Residue replacements in a nanobody modelled against a Rickettsia HTH merR-type domain-containing protein

The target was an HTH merR-type domain-containing protein from Rickettsia: MTNNKLTNKYYSASEVIKHLNIALHQLRYLETKNPDLSNYKINNRKYYTANDIDLLQKSLNKDITSLSTARIDILLTNFHNLSLQIKNILAAFSMTRV

The starting nanobody, numbered sequentially along its chain, was: QVQLVESGGGLVQAGGSLRLSCAASESTIRNYEVGWFRQAPGPEREFVATISATGGSTYYRNSVKGRFTISRDNAKNTVYLQMNNMKPEDTAVYYCAAVDADDYTGNDDYDYWGQGTQVTVSS

This is the structural model for those sequences.
């Protein structure tokens, strides 16, 4: 299998989003999550190193995993809260003694 | 210079469908990421959906996932927003906007905006 690796050059945002297969809106979001990016600009346009792209790729993979985990946590929390509400209702009935 | 014109807005009953079009002129849209935004009576425009220049990547606001579909036809220089199972909360002025990733500065401003088209969903 041939090695596909990025050269030691600067990449445009257009090249980055094609490589990561994301929209520019997602790139903007990932940049807010990654303060260690080089923030290199030429003529007020952002450019990226291979290391920046690697950081962005890792952040993208982590964000997908975290989003899935956060959804599961929300569902579990909702079920836990409902279970507590049911317990409290049942305890109230027990205390009122018929 | 890209000029954007939205069309396809109107009145629809809840549960109904509309398709918005964003036609570009003066330049091809093929190199632009295009997004749809909306503004109800209230403080700010909100993101709805975006499609990459290649059409390979789409991204949606959570409240519209599964109901709205963004697509593009570069040969017709047009981007579409198919809106299904519409709700009264979808009532807003819808704007399309375009940004060239090659001109990206790190700001989240879009370079070109349409005039907007009104969408009203009756209950």
């Amino acid at each position: 299998m041939t090695n596909n690796k990025l050269t030691n050059k600067y990449y445009s945002a257009s090249e980055v989003i094609k490589h990561l297969n994301i929209a520019l809106h997602q790139l903007r979001y990932l940049e807010t999550k990654n303060p260690d990016l080089s923030n290199y600009k030429i003529n007020n346009r952002k450019y990226y190193t291979a290391n920046d792209i690697d950081l962005l790729q890792k952040s993208l993979n982590k964000d997908i995993t975290s989003l899935s985990t956060a959804r599961i946590d929300i569902l579990l929390t909702n079920f836990h809260n409902l279970s507590l509400q049911i317990k409290n209702i049942l305890a109230a009935f027990s205390m009122t003694r018929v | 210079q890209v000029q954007l014109v939205e069309s396809g807005g109107g009145l629809v009953q809840a549960g109904g469908s509309l398709r918005l079009s964003c036609a570009a002129s003066e330049s091809t849209i093929r190199n632009y990421e295009v997004g749809w935004f909306r503004q109800a009576p209230g403080p700010e425009r909100e993101f709805v959906a975006t499609i990459s220049a290649t059409g390979g990547s789409t991204y949606y606001r959570n409240s519209v996932k599964g109901r709205f579909t963004i697509s593009r036809d570069n040969a017709k220089n047009t981007v579409y927003l198919q809106m299904n199972n519409m709700k009264p909360e979808d009532t807003a002025v819808y704007y399309c906007a375009a940004v060239d990733a090659d001109d990206y500065t790190g700001n989240d401003d879009y370079d070109y905006w349409g005039q907007g088209t009104q969408v009203t969903v009756s209950s």

All structures and effects on binding were predicted by computer rather than measured.

The first trial introduced T54S in CDR2, and predicted affinity rose. Neither threonine nor serine held a steady contact with the target, so the interface did not explain the gain. The variant became the parent, the best design so far and the basis for further replacements.

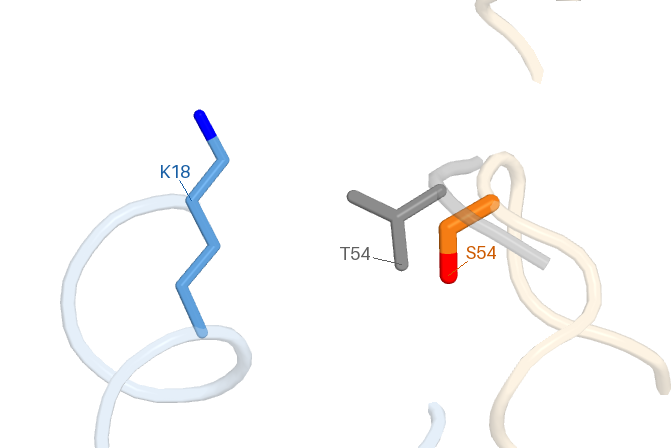
T54S near target Lys18, with the old side chain in gray, the new one in orange and the target in blue. Throughout, dashed lines are the polar contacts of just the one model drawn; the text counts only contacts that most of the models share.

E33D in CDR1 and T105P in CDR3 were predicted to diminish binding sharply. In the parent, Glu33 hydrogen-bonded to the backbone of target Leu24 and His25, while Thr105 made a backbone hydrogen bond to target Lys41. The variant could not be placed reliably and was discarded. Either the shorter acid or the rigid proline might have been responsible.

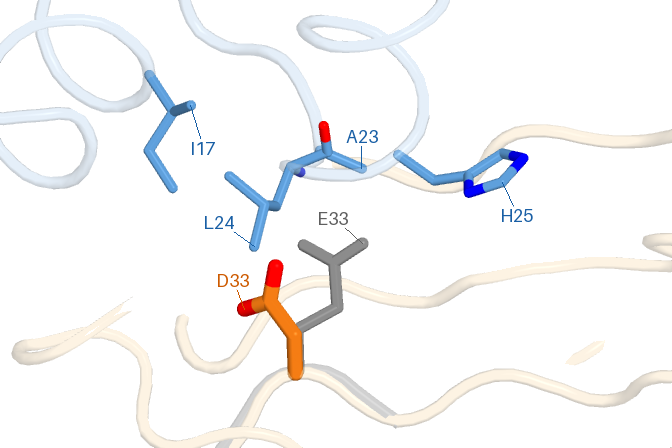
E33D with target Ile17, Ala23, Leu24 and His25.

With D108L in CDR3, predicted affinity rose greatly. Aspartate had rested only against target Arg28, whereas leucine also reached Leu24 and His25. New hydrogen bonds joined binder Gly106 to target Arg28 and binder Tyr110 to target His25. A nonpolar side chain probably suited this patch because it could cover it without burying a charge. Leu108 was carried forward.

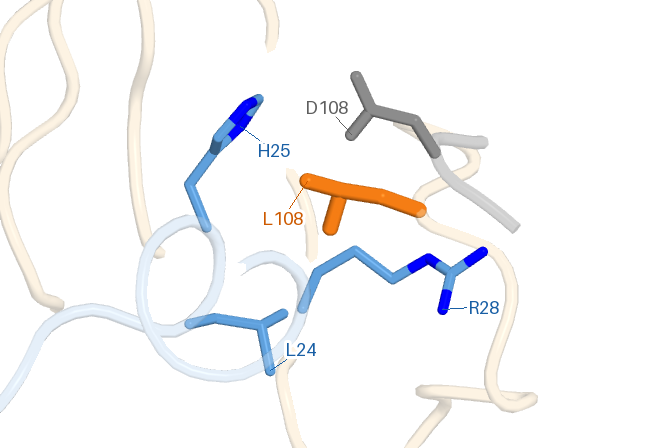
D108L with target Leu24, His25 and Arg28.

The CDR3 pair A101V and T105N had a strongly negative predicted effect. Asn105 kept threonine's contacts, and Val101 added target Ile17 to alanine's partners, Ser14 and Leu24. However, the nanobody shifted, and its framework residues Phe37 and Phe47 left target His25. New framework contacts with target His80 and Asn81 apparently did not compensate, and the parent was retained.

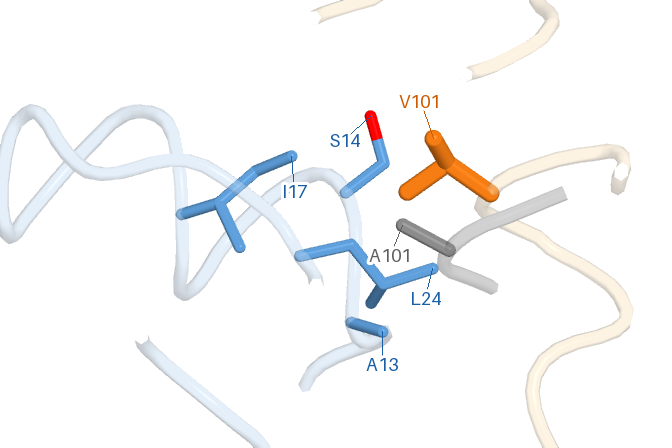
A101V with target Ala13, Ser14, Ile17 and Leu24.

When A101V was combined with L108D, predicted affinity fell steeply, and the variant was dropped. No dependable binding arrangement emerged. Restoring aspartate removed the leucine that had covered target Leu24, His25 and Arg28, a likely cost, but valine's share could not be separated from it.

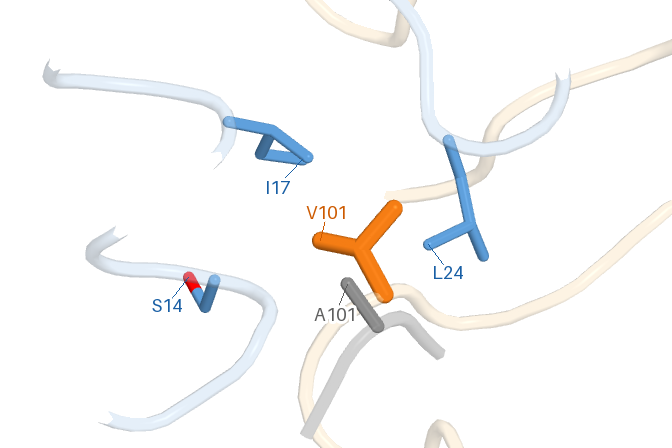
A101V with target Ser14, Ile17 and Leu24.

The next trial combined S52Q, G56K and Y59F in CDR2 with T105R, and the predicted effect was heavily negative. Ser52 and Gly56 had only grazed the target around Asn21 to Ala23, while Tyr59 lay against target His25, Gln26 and Tyr29. Three of the replacements added bulk and two added positive charge, but without a credible complex no cause could be singled out. None was kept.

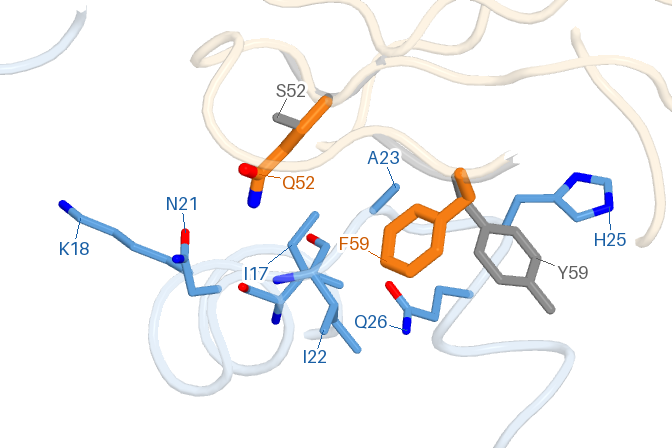
Y59F and S52Q with target residues including Asn21, Ile22, Ala23, His25 and Gln26.

E33D alone was predicted to diminish binding severely and was rejected. The variant again had no well-defined position on the target. Aspartate keeps glutamate's charge but is one methylene shorter, which suggested that Glu33 needed its full reach to bond to the backbone of both target Leu24 and His25.

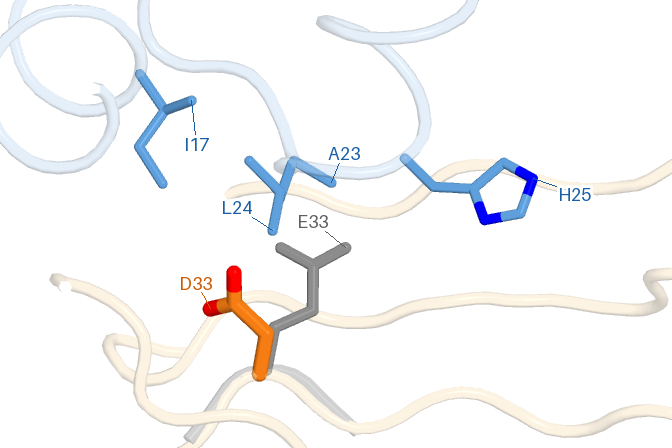
E33D with target Ile17, Ala23, Leu24 and His25.

For D103S with T105I, both in CDR3, predicted affinity fell a long way, so the parent stood. Serine could not reproduce the salt bridge from Asp103 to target Arg45, and isoleucine replaced a polar side chain beside target Asn44. Either might have mattered, as the modelled complex was too uncertain to interpret.

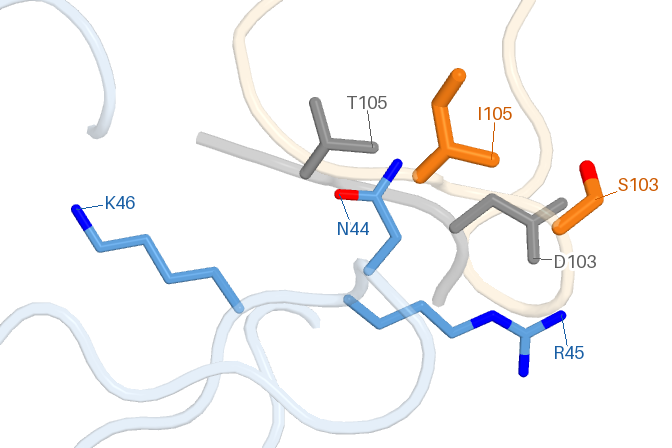
T105I and D103S with target Asn44, Arg45 and Lys46.

T58N in CDR2 had a large negative predicted effect and was set aside. Threonine had merely brushed target Gln26, and asparagine made no lasting contact. The nanobody nevertheless moved, and its neighbouring Tyr59 lost target Tyr29. The β-branched threonine may have helped to hold this strand in place.

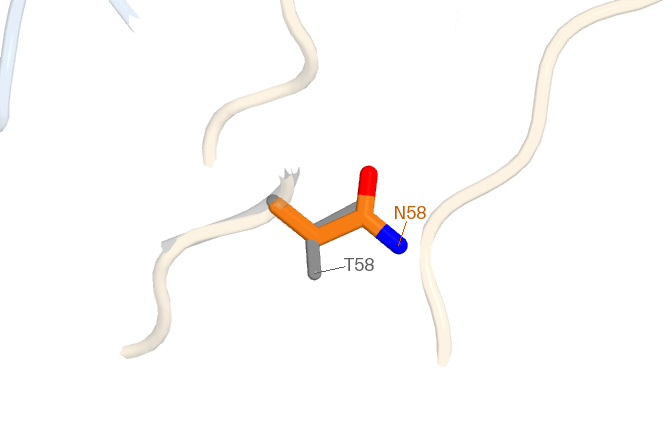
T58N, with no target residue close enough to be drawn.

Together, Y59F, D102R, D103E and T105N were predicted to boost binding. Phe59 kept all three of tyrosine's partners, Glu103 preserved the salt bridge to target Arg45, and Asn105 maintained the contacts with target Lys41 and Asn44. Arg102 retained a backbone hydrogen bond to target Ser14 but lost aspartate's other bonds to Ser14 and Arg45. These contacts offered no clear reason for the gain, and all four replacements passed into the new parent.

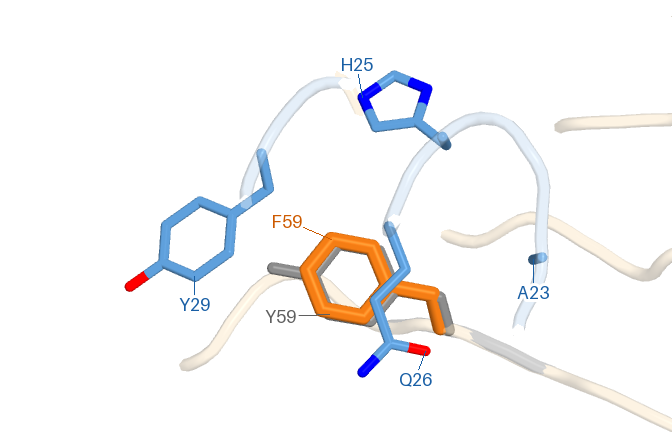
Y59F with target Ala23, His25, Gln26 and Tyr29.

A101V was then tested alone, and predicted affinity fell markedly. Alanine had sat against target Leu24, whereas valine touched Ser14 and Ile17 instead. The nanobody was displaced, separating its Phe37 from target His25 and breaking the bonds from its Ser57 to the backbone of target Asn21 and Ile22. The site appeared too tight for valine, and Ala101 stayed.

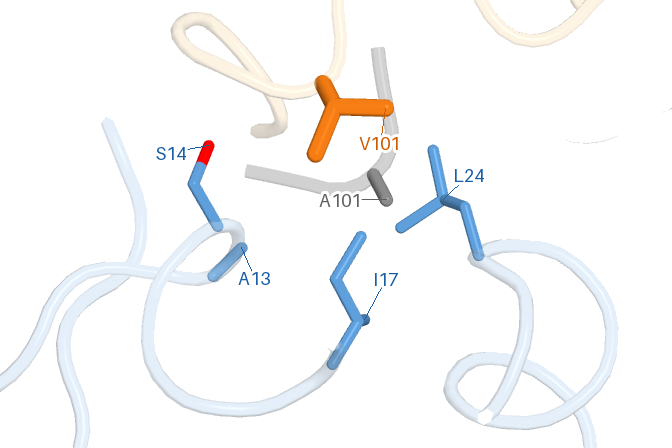
A101V with target Ala13, Ser14, Ile17 and Leu24.

The predicted effect of S57A in CDR2 with D111K in CDR3 was positive, and both were adopted. Ala57 gave up serine's hydrogen bonds to target Asn21 and Ile22 but still lay against Ile22, so those bonds seemed dispensable. Position 111 had no steady target contact before or after. Elsewhere, binder Arg102 gained a backbone bond to target Arg45, and binder Tyr110 settled against target His25. Neither replacement could be credited individually.

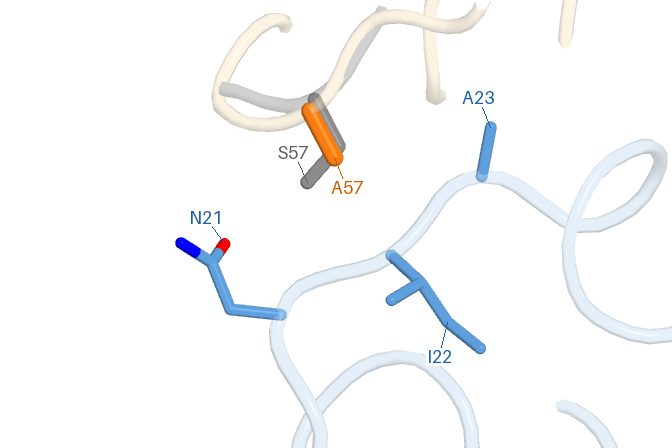
S57A with target Asn21, Ile22 and Ala23.

F59L was predicted to diminish binding substantially and was not kept. Phenylalanine, like tyrosine before it, had spanned target His25, Gln26 and Tyr29, whereas the leucine variant yielded no trustworthy complex. A flat aromatic ring, rather than hydrophobicity alone, was probably what this surface required.

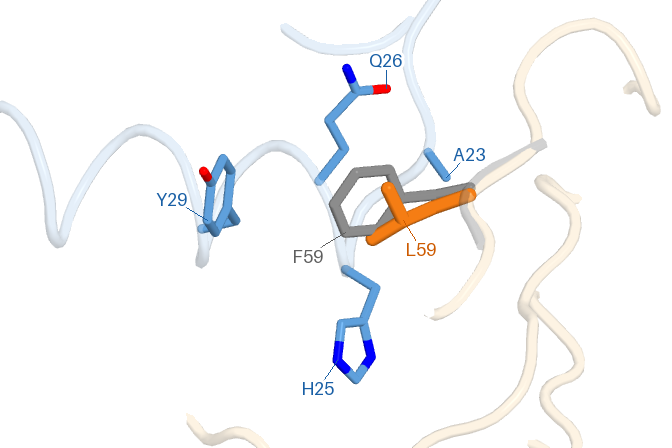
F59L with target Ala23, His25, Gln26 and Tyr29.

After G106T in CDR3, predicted affinity fell considerably. Threonine touched target Arg45 but lost glycine's backbone hydrogen bond to target Arg28. Nearby, binder Arg102 and Asn105 lost backbone bonds to target Arg45 and Lys41, respectively, and binder Tyr104 left target Arg28. Glycine, which was retained, probably allowed a loop shape that threonine could not adopt.

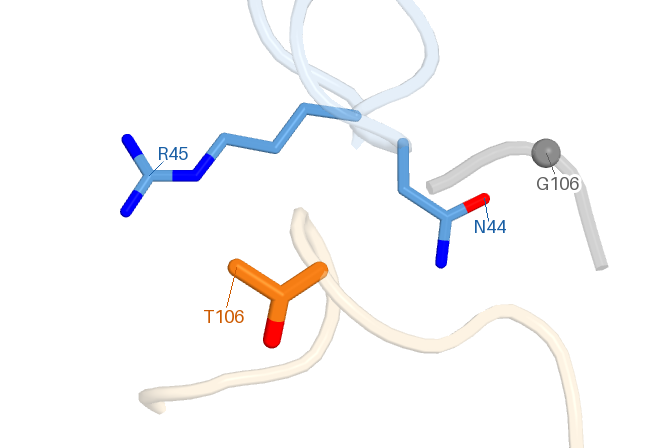
G106T with target Asn44 and Arg45.

Combining E33D with the reversions F59Y, R102D and L108D gave a strongly negative predicted effect, and the parent was unchanged. Asp33 bonded to the backbone of target Leu24 but no longer His25, consistent with insufficient reach. Tyr59 missed target Tyr29, and Asp102 exchanged the backbone bonds to target Ser14 and Arg45 for a bond to Ser12. Asp108 formed a salt bridge with target Arg28 but left Leu24 and His25 uncovered, and the hydrogen bonds of binder Gly106 and Tyr110 disappeared. The new charge pair apparently could not offset these combined losses.

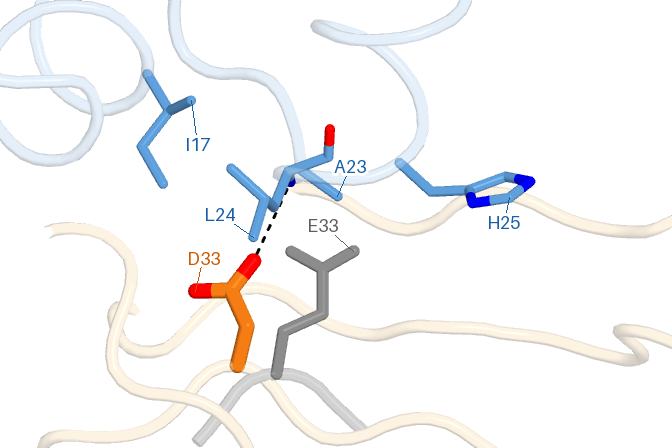
E33D with target Ile17, Ala23, Leu24 and His25.

Y104V in CDR3 made predicted affinity fall drastically and was discarded. Tyrosine had nestled among target Ala13, Leu24, Leu27, Arg28, Glu31 and Lys46, hydrogen-bonding to Glu31 and pairing backbones with Lys46. The valine variant found no convincing fit, presumably because it could neither fill this space nor bond to Glu31.

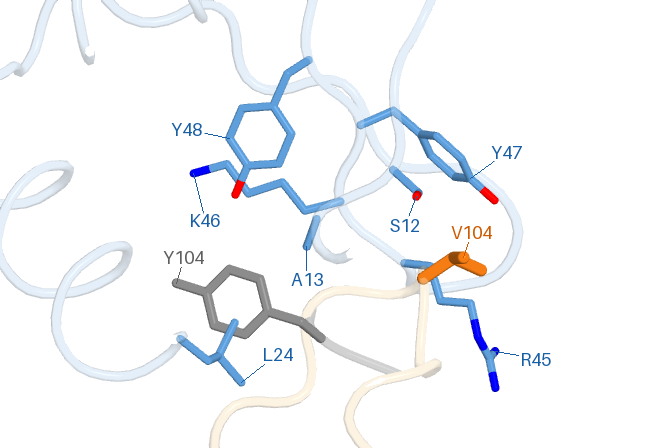
Y104V with target residues including Ala13, Leu24, Arg45 and Lys46.

The CDR3 replacements E103D and Y110R were predicted to diminish binding greatly, and neither was adopted. Glu103 had rested against target Arg45, and Tyr110 had both touched and hydrogen-bonded to target His25. The variant's placement was unreliable. Since earlier parents had accommodated Asp103, loss of the tyrosine was the likelier cause, although it was not tested alone.

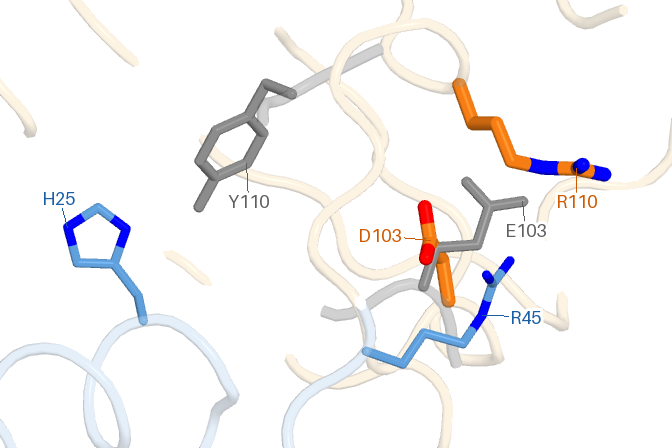
E103D and Y110R with target His25 and Arg45.

For V99F with A101Y, both in CDR3, the predicted effect was decidedly negative, and the parent remained. Both rings kept contact with target Leu24, and Tyr101 extended to Ser14 and Ile17. Binder Asn105 gained a hydrogen bond to target Asn44, but binder Tyr110 no longer lay against target His25. Crowding was plausible, as with valine at position 101, though Phe99 may also have contributed.

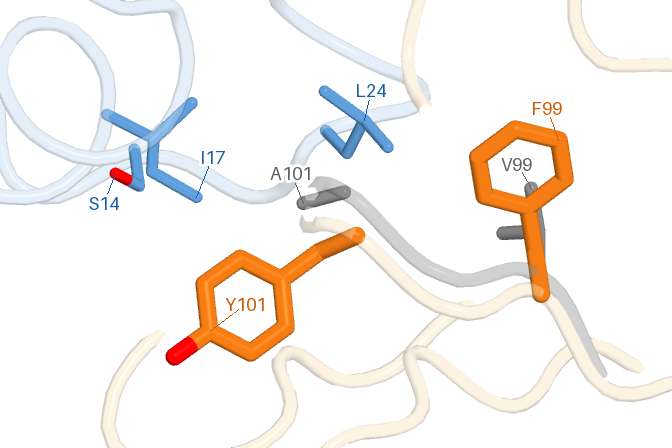
A101Y and V99F with target Ser14, Ile17 and Leu24.

The best design overall came from the twelfth trial and carried T54S, S57A, Y59F, D102R, D103E, T105N, D108L and D111K. Its interface was modelled with confidence, and its predicted affinity was far above that of the starting nanobody. Its sequence was: QVQLVESGGGLVQAGGSLRLSCAASESTIRNYEVGWFRQAPGPEREFVATISASGGATFYRNSVKGRFTISRDNAKNTVYLQMNNMKPEDTAVYYCAAVDAREYNGNLDYKYWGQGTQVTVSS

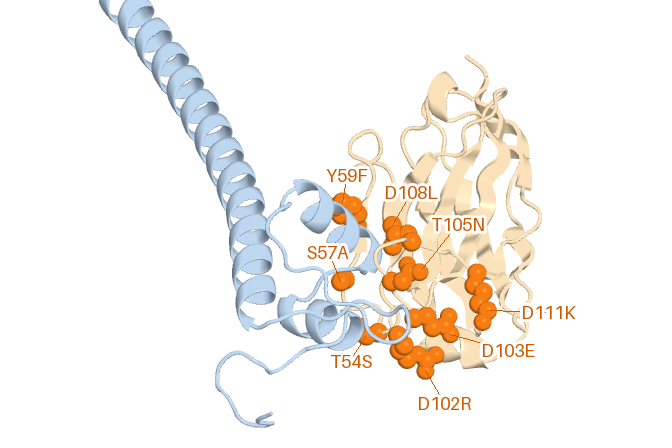
The final complex, with the target in pale blue, the binder in pale orange and side chains that differ from the start as orange spheres.

Taken together, the predictions favored a binder that enclosed the helical target residues Leu24, His25 and Arg28. On the nanobody, this meant a full-length glutamate at position 33 to reach the target backbone, an aromatic ring at 59, a tyrosine at 104 extending to target Glu31, and a nonpolar leucine at 108. Binder Phe37, Phe47 and Tyr110 completed the surroundings of target His25. The preferred designs also kept a small alanine at 101, glycine at 106, threonine at 58 and, on less direct evidence, an acid at 103 beside target Arg45. The predictions argued against shortening Glu33, removing the rings at 59 or 104, returning aspartate to 108, or adding bulk at 101 or 106, where new contacts came at the expense of established ones.